A protein surface that mixes acidic, basic and nonpolar side chains poses a problem of compensation. Any partner that covers it strips water from charged groups and must repay that cost with new interactions, while also fitting the shape beneath. The site considered here, formed by helices and loops of an HTH hxlR-type domain-containing protein from Thermococcaceae, is such a surface, and the binder is a nanobody of 119 residues.

Target sequence: MGDAPPILVTPGGEEVIRKLVLRALNENQRLILRSISGRHRSLNSLLEELSRKERKALSTLKLNARILKELGLIDYGTKENPRPVRLTEHGRMILSLLEVDGHE

Starting nanobody: QGQLVESGGGLVQPGGSLRLSCADAGSTFDDTYMAWYRQAPGKERELVARILDEKFIKYADFVKGRFTISRDNAKSTLYLQMNSLKPEDTAMYYCARRIPGARPLDKYWGQGTRVTVSA

Predicted starting complex, target first:
């Protein structure tokens, strides 16, 4: 007795969700998602680097990071409980959908 | 500027097996997608498999269960177990690592390891 795979793991379902994600997340949100790595000790460290590299206002990046946290895609610490910025399990799923697998 | 160094390629008969390894000296191994790509003579480079972790793995359709991608974060090493090899699997196999913050197509690439499947 086999179960059908969830829509997210089938090729057709994955492509539909990827298209929806591309329409739903703005450029800054996608930038933040793909920029998270183990080398940033805090959200501020990441966002300051992105602000310089991409010439975007730090306040804009902070707003979009908060939206991503509210969506459950990223997590990060506070001044009182510092933690590295990271992708949640759902954030890793979304990043997988946004990954480009072609040669170009 | 990490270095990606592939190994484990070689000449093998059809139906045989090889295990490719990719050593990664990069500082962000744990939190980034890694992938195997291949390029056969006269063809474009194509994805074989990619992995973030055990829950987020993708295989190209042609793999059909013959290959298994894995990673060992403690050793900063990516693997590709290749079973039931066919002549059409003959190619240069490249390790790739996603570059955080860069465009999705921009990747760090290894130099490649050659796999030849012939009688």
């Amino acid at each position: 007795m086999g179960d059908a795979p969830p829509i997210l793991v089938t090729p057709g379902g994955e492509e539909v969700i990827r298209k929806l994600v591309l329409r739903a997340l703005n450029e800054n949100q996608r930038l933040i998602l793909r920029s998270i790595s183990g080398r940033h000790r805090s959200l501020n460290s990441l966002l300051e680097e992105l602000s310089r590299k991409e010439r975007k206002a730090l306040s804009t990046l902070k707003l979009n990071a908060r939206i991503l946290k509210e969506l459950g895609l990223i997590d990060y610490g506070t001044k009182e409980n510092p933690r590295p910025v990271r992708l949640t399990e759902h954030g890793r799923m979304i990043l997988s959908l946004l990954e480009v697998d072609g040669h170009e | 500027q990490g270095q990606l160094v592939e190994s484990g390629g070689g000449l093998v008969q059809p139906g045989g097996s090889l295990r490719l390894s990719c050593a990664d000296a990069g500082s962000t191994f744990d939190d980034t997608y890694m992938a195997w790509y291949r390029q056969a003579p006269g063809k474009e480079r194509e994805l074989v498999a990619r992995i973030l972790d055990e829950k987020f793995i993708k295989y190209a359709d042609f793999v059909k269960g013959r290959f298994t991608i894995s990673r060992d974060n403690a050793k900063s090493t990516l693997y590709l177990q290749m079973n039931s090899l066919k002549p059409e699997d003959t190619a240069m196999y490249y390790c790739a690592r996603r570059i955080p913050g860069a465009r999705p197509l921009d990747k760090y690439w290894g130099q490649g390891t050659r796999v030849t499947v012939s009688a």

No experiment stands behind these structures or binding outcomes; all are computed predictions. Residues are numbered sequentially along each chain, not by an antibody scheme. Every replacement is made in the binder, and each variant is compared with the reference, the best design up to that point. The first reference is the starting nanobody, which meets the target through its three binding loops, CDR1 to CDR3, and part of its framework.

After glutamine is put in place of Pro100, the binder is predicted to bind more loosely. The proline, in CDR3, rests against the target's Ser37, whereas the variant cannot be placed on the target with confidence. Proline restricts the backbone, so the loss may involve the shape of the loop as well as the contact.

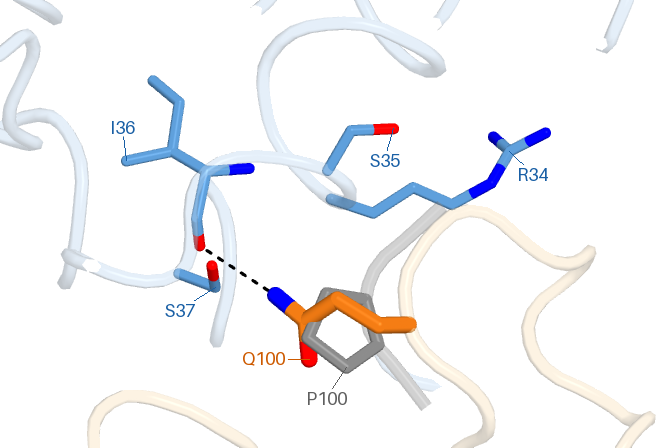
Glutamine (orange) in place of Pro100 (gray), with the target's Arg34, Ser35, Ile36 and Ser37 in blue. In every panel, a dashed line is a polar contact in that particular model; the text goes by what most predictions agree on, which may be fewer bonds.

The affinity of the variant with aspartate in place of Ala102 is estimated to be lower than that of the reference. This CDR3 alanine makes a backbone hydrogen bond to the target's Arg34. A carboxylate might seem a natural partner for arginine, but no reliable bound arrangement emerges to support such a pairing.

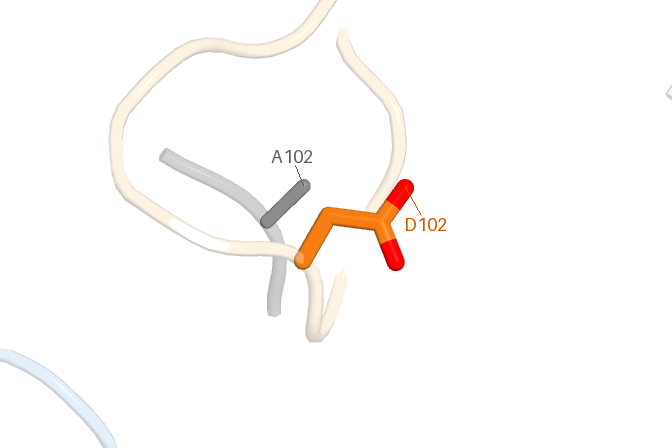
Aspartate in place of Ala102, with no target residue near enough to be drawn.

With phenylalanine in place of Ala102, predicted binding weakens. The geometry of the complex is again uncertain. Since an acidic and an aromatic side chain both fare worse than alanine, this position may need a small residue for its backbone to reach the target's Arg34.

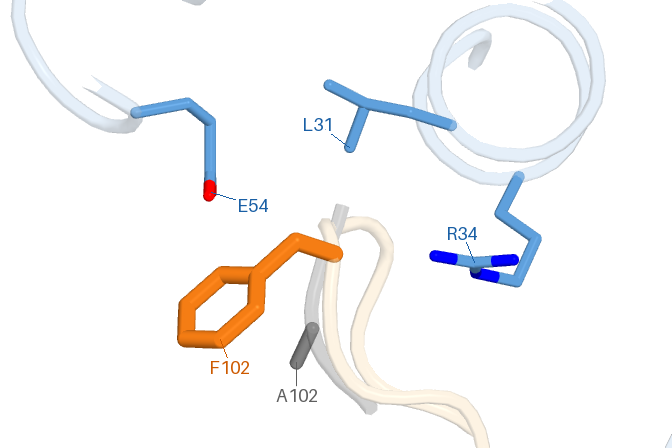
Phenylalanine in place of Ala102, with the target's Leu31, Arg34 and Glu54.

The variant with histidine in place of Lys55 should, by prediction, bind the target less tightly than the reference. The lysine, in CDR2, forms a salt bridge with the target's Glu89. Histidine is shorter and mostly uncharged at neutral pH, but without a dependable model of this complex, neither difference can be identified as the cause.

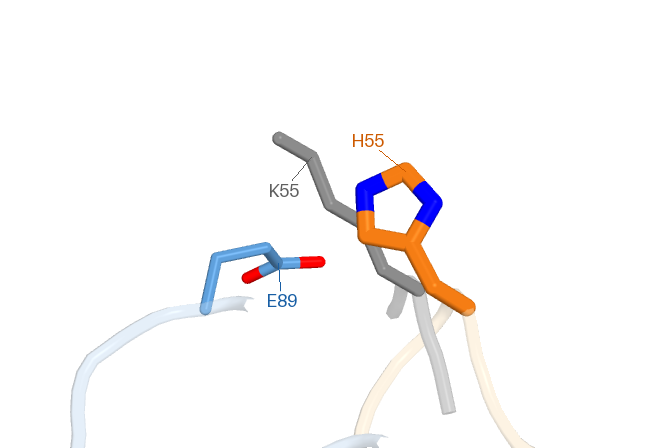
Histidine in place of Lys55, with the target's Glu89.

If the binder is given glycine in place of Leu105, it is expected to bind the target better. The CDR3 leucine lies against the target's Val100, while glycine only grazes that residue and the neighboring Glu99. Reduced contact does not explain a gain, although glycine's backbone freedom may let the loop settle with less strain. This variant becomes the reference.

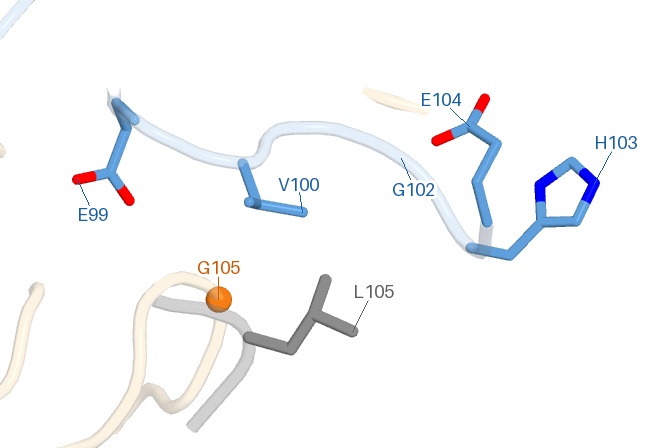
Glycine in place of Leu105, with target residues including Glu99 and Val100.

After tyrosine is put in place of Arg50, the binder is predicted to hold the target more loosely. This CDR2 arginine hydrogen-bonds to both backbone and side chain of the target's Ser96, lies along its Glu99 and forms a salt bridge with its Asp101. Tyrosine instead hydrogen-bonds to the target's Glu14 and touches its Val100.

The binder also shifts. Its Tyr33 trades contacts with the target's Leu95 and Ser96 for one with Glu99, and its Leu47 leaves the target's Asp101. A neutral phenol appears to be a poor substitute for a cation that donates several hydrogen bonds beside an acidic loop.

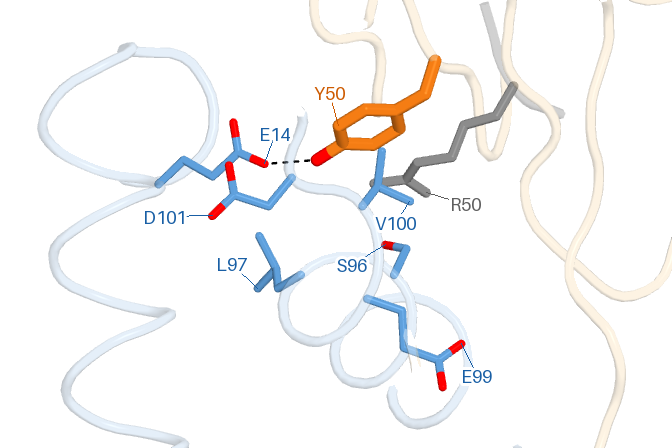
Tyrosine in place of Arg50, with target residues including Glu14, Ser96, Val100 and Asp101.

For the variant with tyrosine in place of Lys107, affinity is estimated to be far lower than that of the reference. The CDR3 lysine pairs with the target's Glu99 and hydrogen-bonds to the backbone of its Val100. The variant has no well-defined placement, and tyrosine lacks the charge that a salt bridge requires.

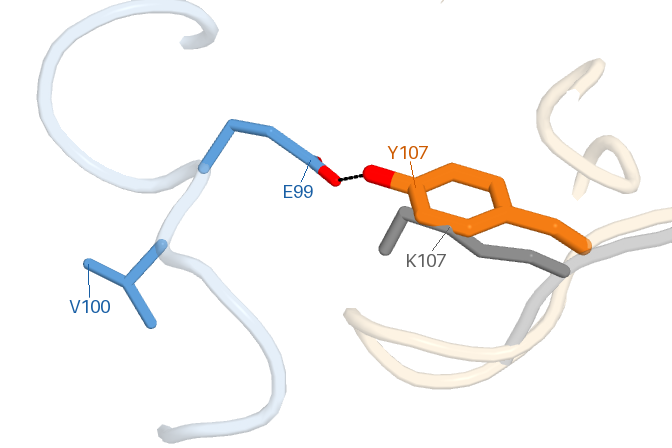
Tyrosine in place of Lys107, with the target's Glu99 and Val100.

With histidine in place of Arg50, computed binding weakens sharply. No trustworthy complex is obtained, but histidine probably has neither the reach nor the charge to link the target's Ser96 and Asp101. Taken with the tyrosine result, this suggests a need for a long, positive side chain.

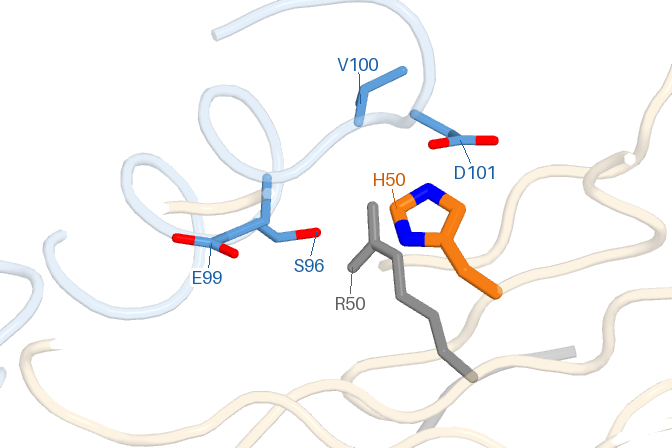
Histidine in place of Arg50, with the target's Ser96, Glu99, Val100 and Asp101.

The variant with serine in place of Lys55 is expected to bind much less tightly than the reference. Serine is polar, but too short and too neutral to reproduce the lysine's ion pair with the target's Glu89. How this variant would sit on the target remains unresolved.

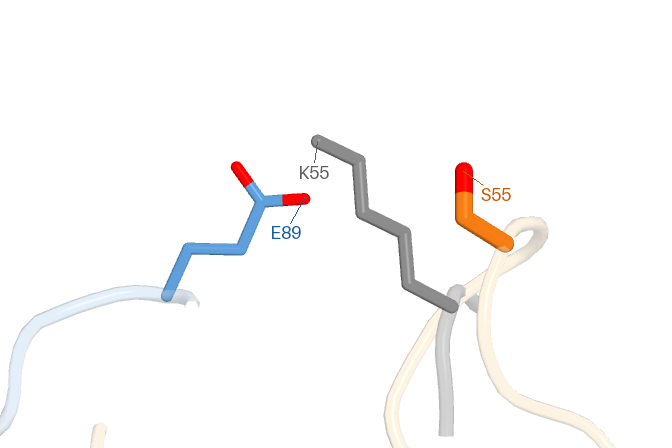
Serine in place of Lys55, with the target's Glu89.

If the binder is given serine in place of Lys107, it is predicted to bind far worse. No convincing structure shows anything replacing the lysine's bonds to the target's Glu99 and Val100. A small neutral residue and a large one are both costly here, which points to the missing ammonium group more than to crowding.

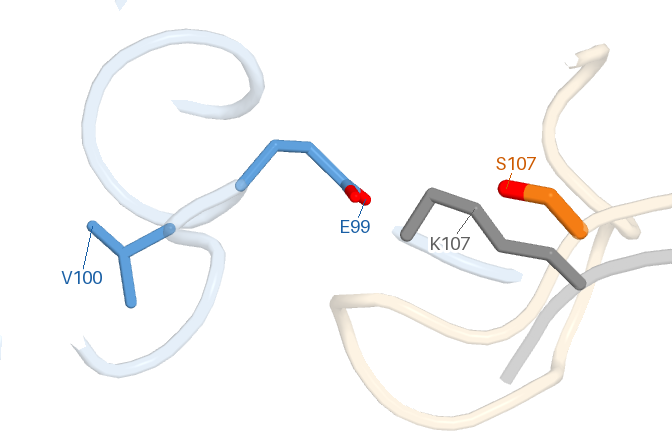
Serine in place of Lys107, with the target's Glu99 and Val100.

After leucine is put in place of Phe56, the binder is expected to bind tighter. The CDR2 phenylalanine covers the target's Glu89, Arg92 and Met93; leucine keeps the contacts with Arg92 and Met93 and gives up Glu89. A branched aliphatic group may fit this helical surface better than a broad, flat ring. The replacement joins Gly105 in the reference.

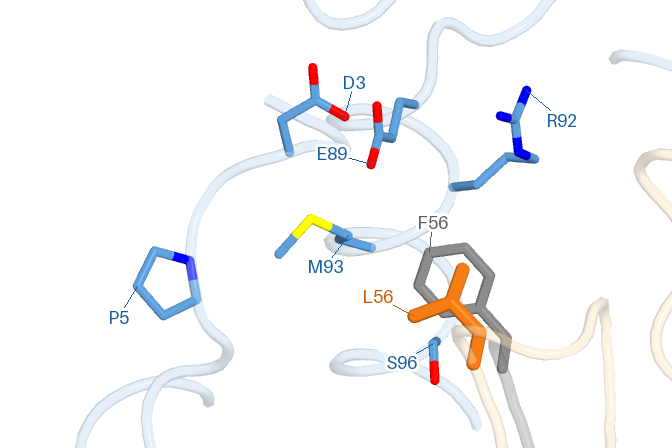
Leucine in place of Phe56, with target residues including Glu89, Arg92 and Met93.

The estimated affinity of the variant with glutamine in place of Lys55 is far below that of the reference. In the present reference the lysine has no persistent target contact, and glutamine finds none either. Yet the binder moves: its Tyr37, Leu47 and Arg50 each lose a contact with the target's Asp101, while its Arg98 gains a salt bridge to the target's Glu99.

Local contacts do not explain this result, and the earlier pairing with the target's Glu89 cannot be the whole reason that lysine is preferred. Histidine, serine and glutamine all remove a positive charge, so a longer-range electrostatic role is plausible.

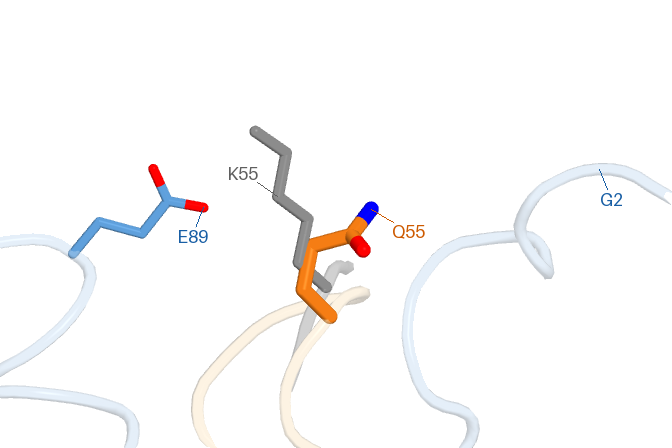
Glutamine in place of Lys55, with the target's Gly2 and Glu89.

With histidine in place of Lys58, binding is expected to weaken greatly. This CDR2 lysine, like the binder's Arg50, forms a salt bridge with the target's Asp101. The variant's position on the target is uncertain, but a short, largely neutral imidazole is unlikely to maintain that pairing.

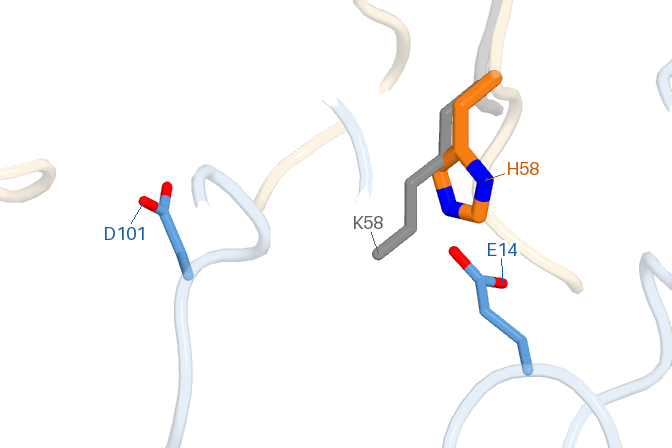
Histidine in place of Lys58, with the target's Glu14 and Asp101.

The variant with isoleucine in place of Tyr33 should, as modelled, bind more tightly than the reference. The CDR1 tyrosine leans on the target's Leu95 and Ser96, and hydrogen-bonds to that serine and to the backbone of the target's Arg92. Isoleucine simply rests against the target's Glu99.

The contacts alone do not account for the improvement. Interfacial hydrogen bonds replace bonds to water, however, so the tyrosine's may bring little net benefit. Ile33 is carried forward with Leu56 and Gly105.

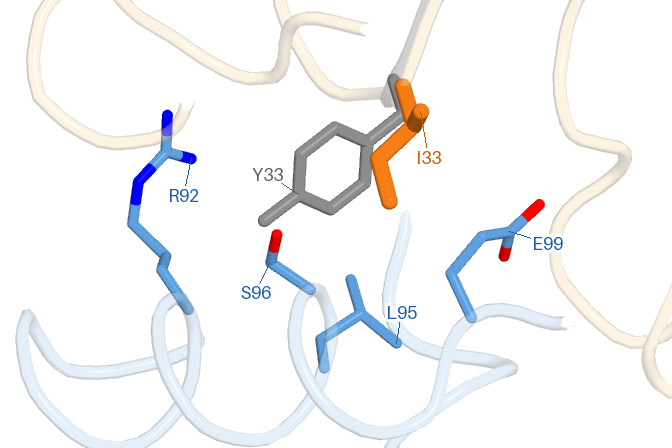
Isoleucine in place of Tyr33, with the target's Arg92, Leu95, Ser96 and Glu99.

If the binder is given tryptophan in place of Leu52, it is expected to bind much worse. The CDR2 leucine touches the target's Arg92, whereas the indole spreads over the target's Leu87, Arg92, Leu95 and Ser96, and the binder changes position. Its Tyr37, Glu44 and Lys55 gain contacts with the target's Glu104, His103 and Glu89, respectively.

In exchange, the binder's Tyr37 loses its packing and hydrogen bond with the target's Asp101, and its Arg98 loses a hydrogen bond to the backbone of the target's Arg34. The bulky ring seems to pry the binder away from interactions worth more than those it adds.

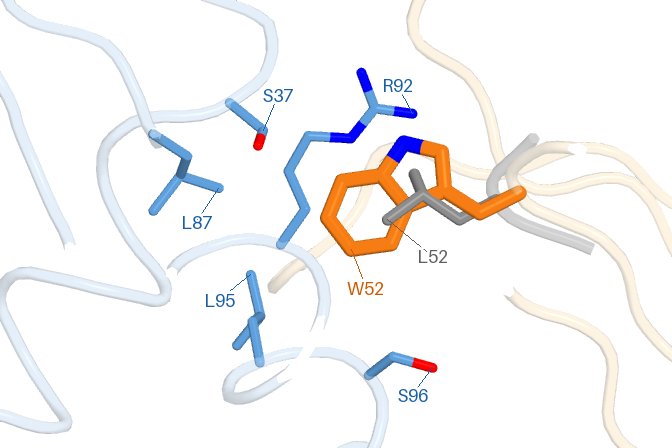
Tryptophan in place of Leu52, with target residues including Leu87, Arg92, Leu95 and Ser96.

After glutamine is put in place of Pro104, the binder is predicted to bind about as before. Glutamine preserves this CDR3 proline's contact with the target's Arg34, and also touches its Val100 and hydrogen-bonds to the backbone of its Leu98. As the binder shifts, its Gly101 exchanges a hydrogen bond to the target's Lys53 for one to Ser35, its Ala102 meets the target's Glu54, and its Tyr37 stops packing against the target's Asp101. Gains and losses apparently cancel, and the reference keeps proline.

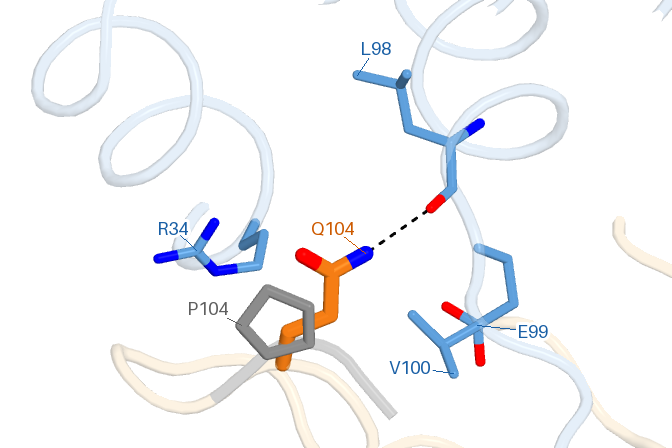
Glutamine in place of Pro104, with the target's Arg34, Leu98, Glu99 and Val100.

The variant with serine in place of Leu56 has a lower estimated affinity than the reference. Leucine here sits against the target's Arg92, Met93 and Ser96, which serine scarcely reaches. The binder's Lys55 regains its salt bridge with the target's Glu89, but its Arg50 loses a hydrogen bond to the target's Ser96. Since leucine outranks both phenylalanine and serine, the position seems to suit a nonpolar group of intermediate size.

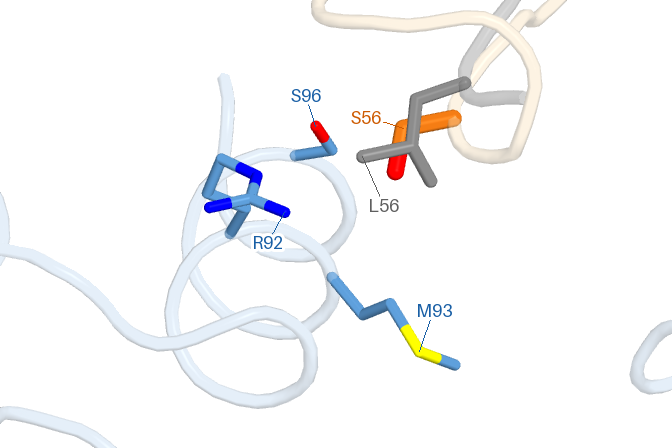
Serine in place of Leu56, with the target's Arg92, Met93 and Ser96.

The best design of the series has isoleucine in place of Tyr33, leucine in place of Phe56 and glycine in place of Leu105. It is predicted to bind far better than the starting nanobody, and its interface is modelled with confidence.

Final nanobody: QGQLVESGGGLVQPGGSLRLSCADAGSTFDDTIMAWYRQAPGKERELVARILDEKLIKYADFVKGRFTISRDNAKSTLYLQMNSLKPEDTAMYYCARRIPGARPGDKYWGQGTRVTVSA

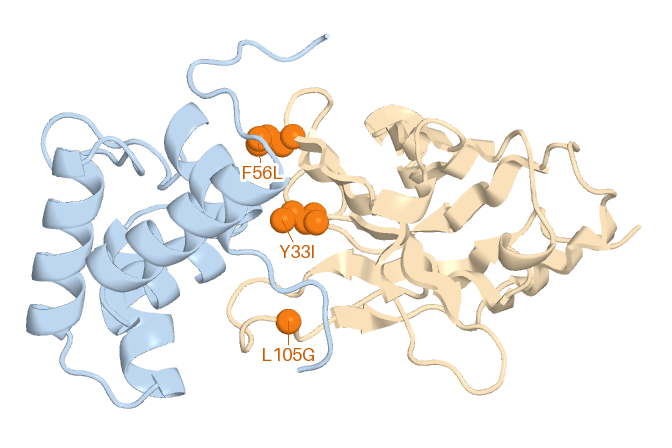
The whole final complex, with the target pale blue, the binder pale orange and the side chains that differ from the start as orange spheres.

The predictions favor, above all, long cationic side chains facing the target's acidic loop. The binder's Arg50 and Lys58 pair with the target's Asp101, which framework residues Tyr37 and Leu47 also contact, and the binder's Lys107 pairs with the target's Glu99. Lysine is preferred at binder position 55 as well, although its partner varies and in the final complex is the target's Asp3.

Along the target's helix around Arg92, the models favor leucine at binder positions 52 and 56, beside the salt bridge from the binder's Asp53 to that arginine. Isoleucine, similarly aliphatic, is preferred to tyrosine at binder position 33. In CDR3, Arg98, Gly101 and Ala102 hydrogen-bond to the target's Arg34, and the preferred residues are proline at 100, alanine at 102 and glycine at 105, while 104 accepts proline or glutamine. The replacements to avoid, on these predictions, are those that remove the positive charges at 50, 55, 58 or 107, add bulk at 52 or 102, give up the proline at 100, or cut position 56 back to a small polar group.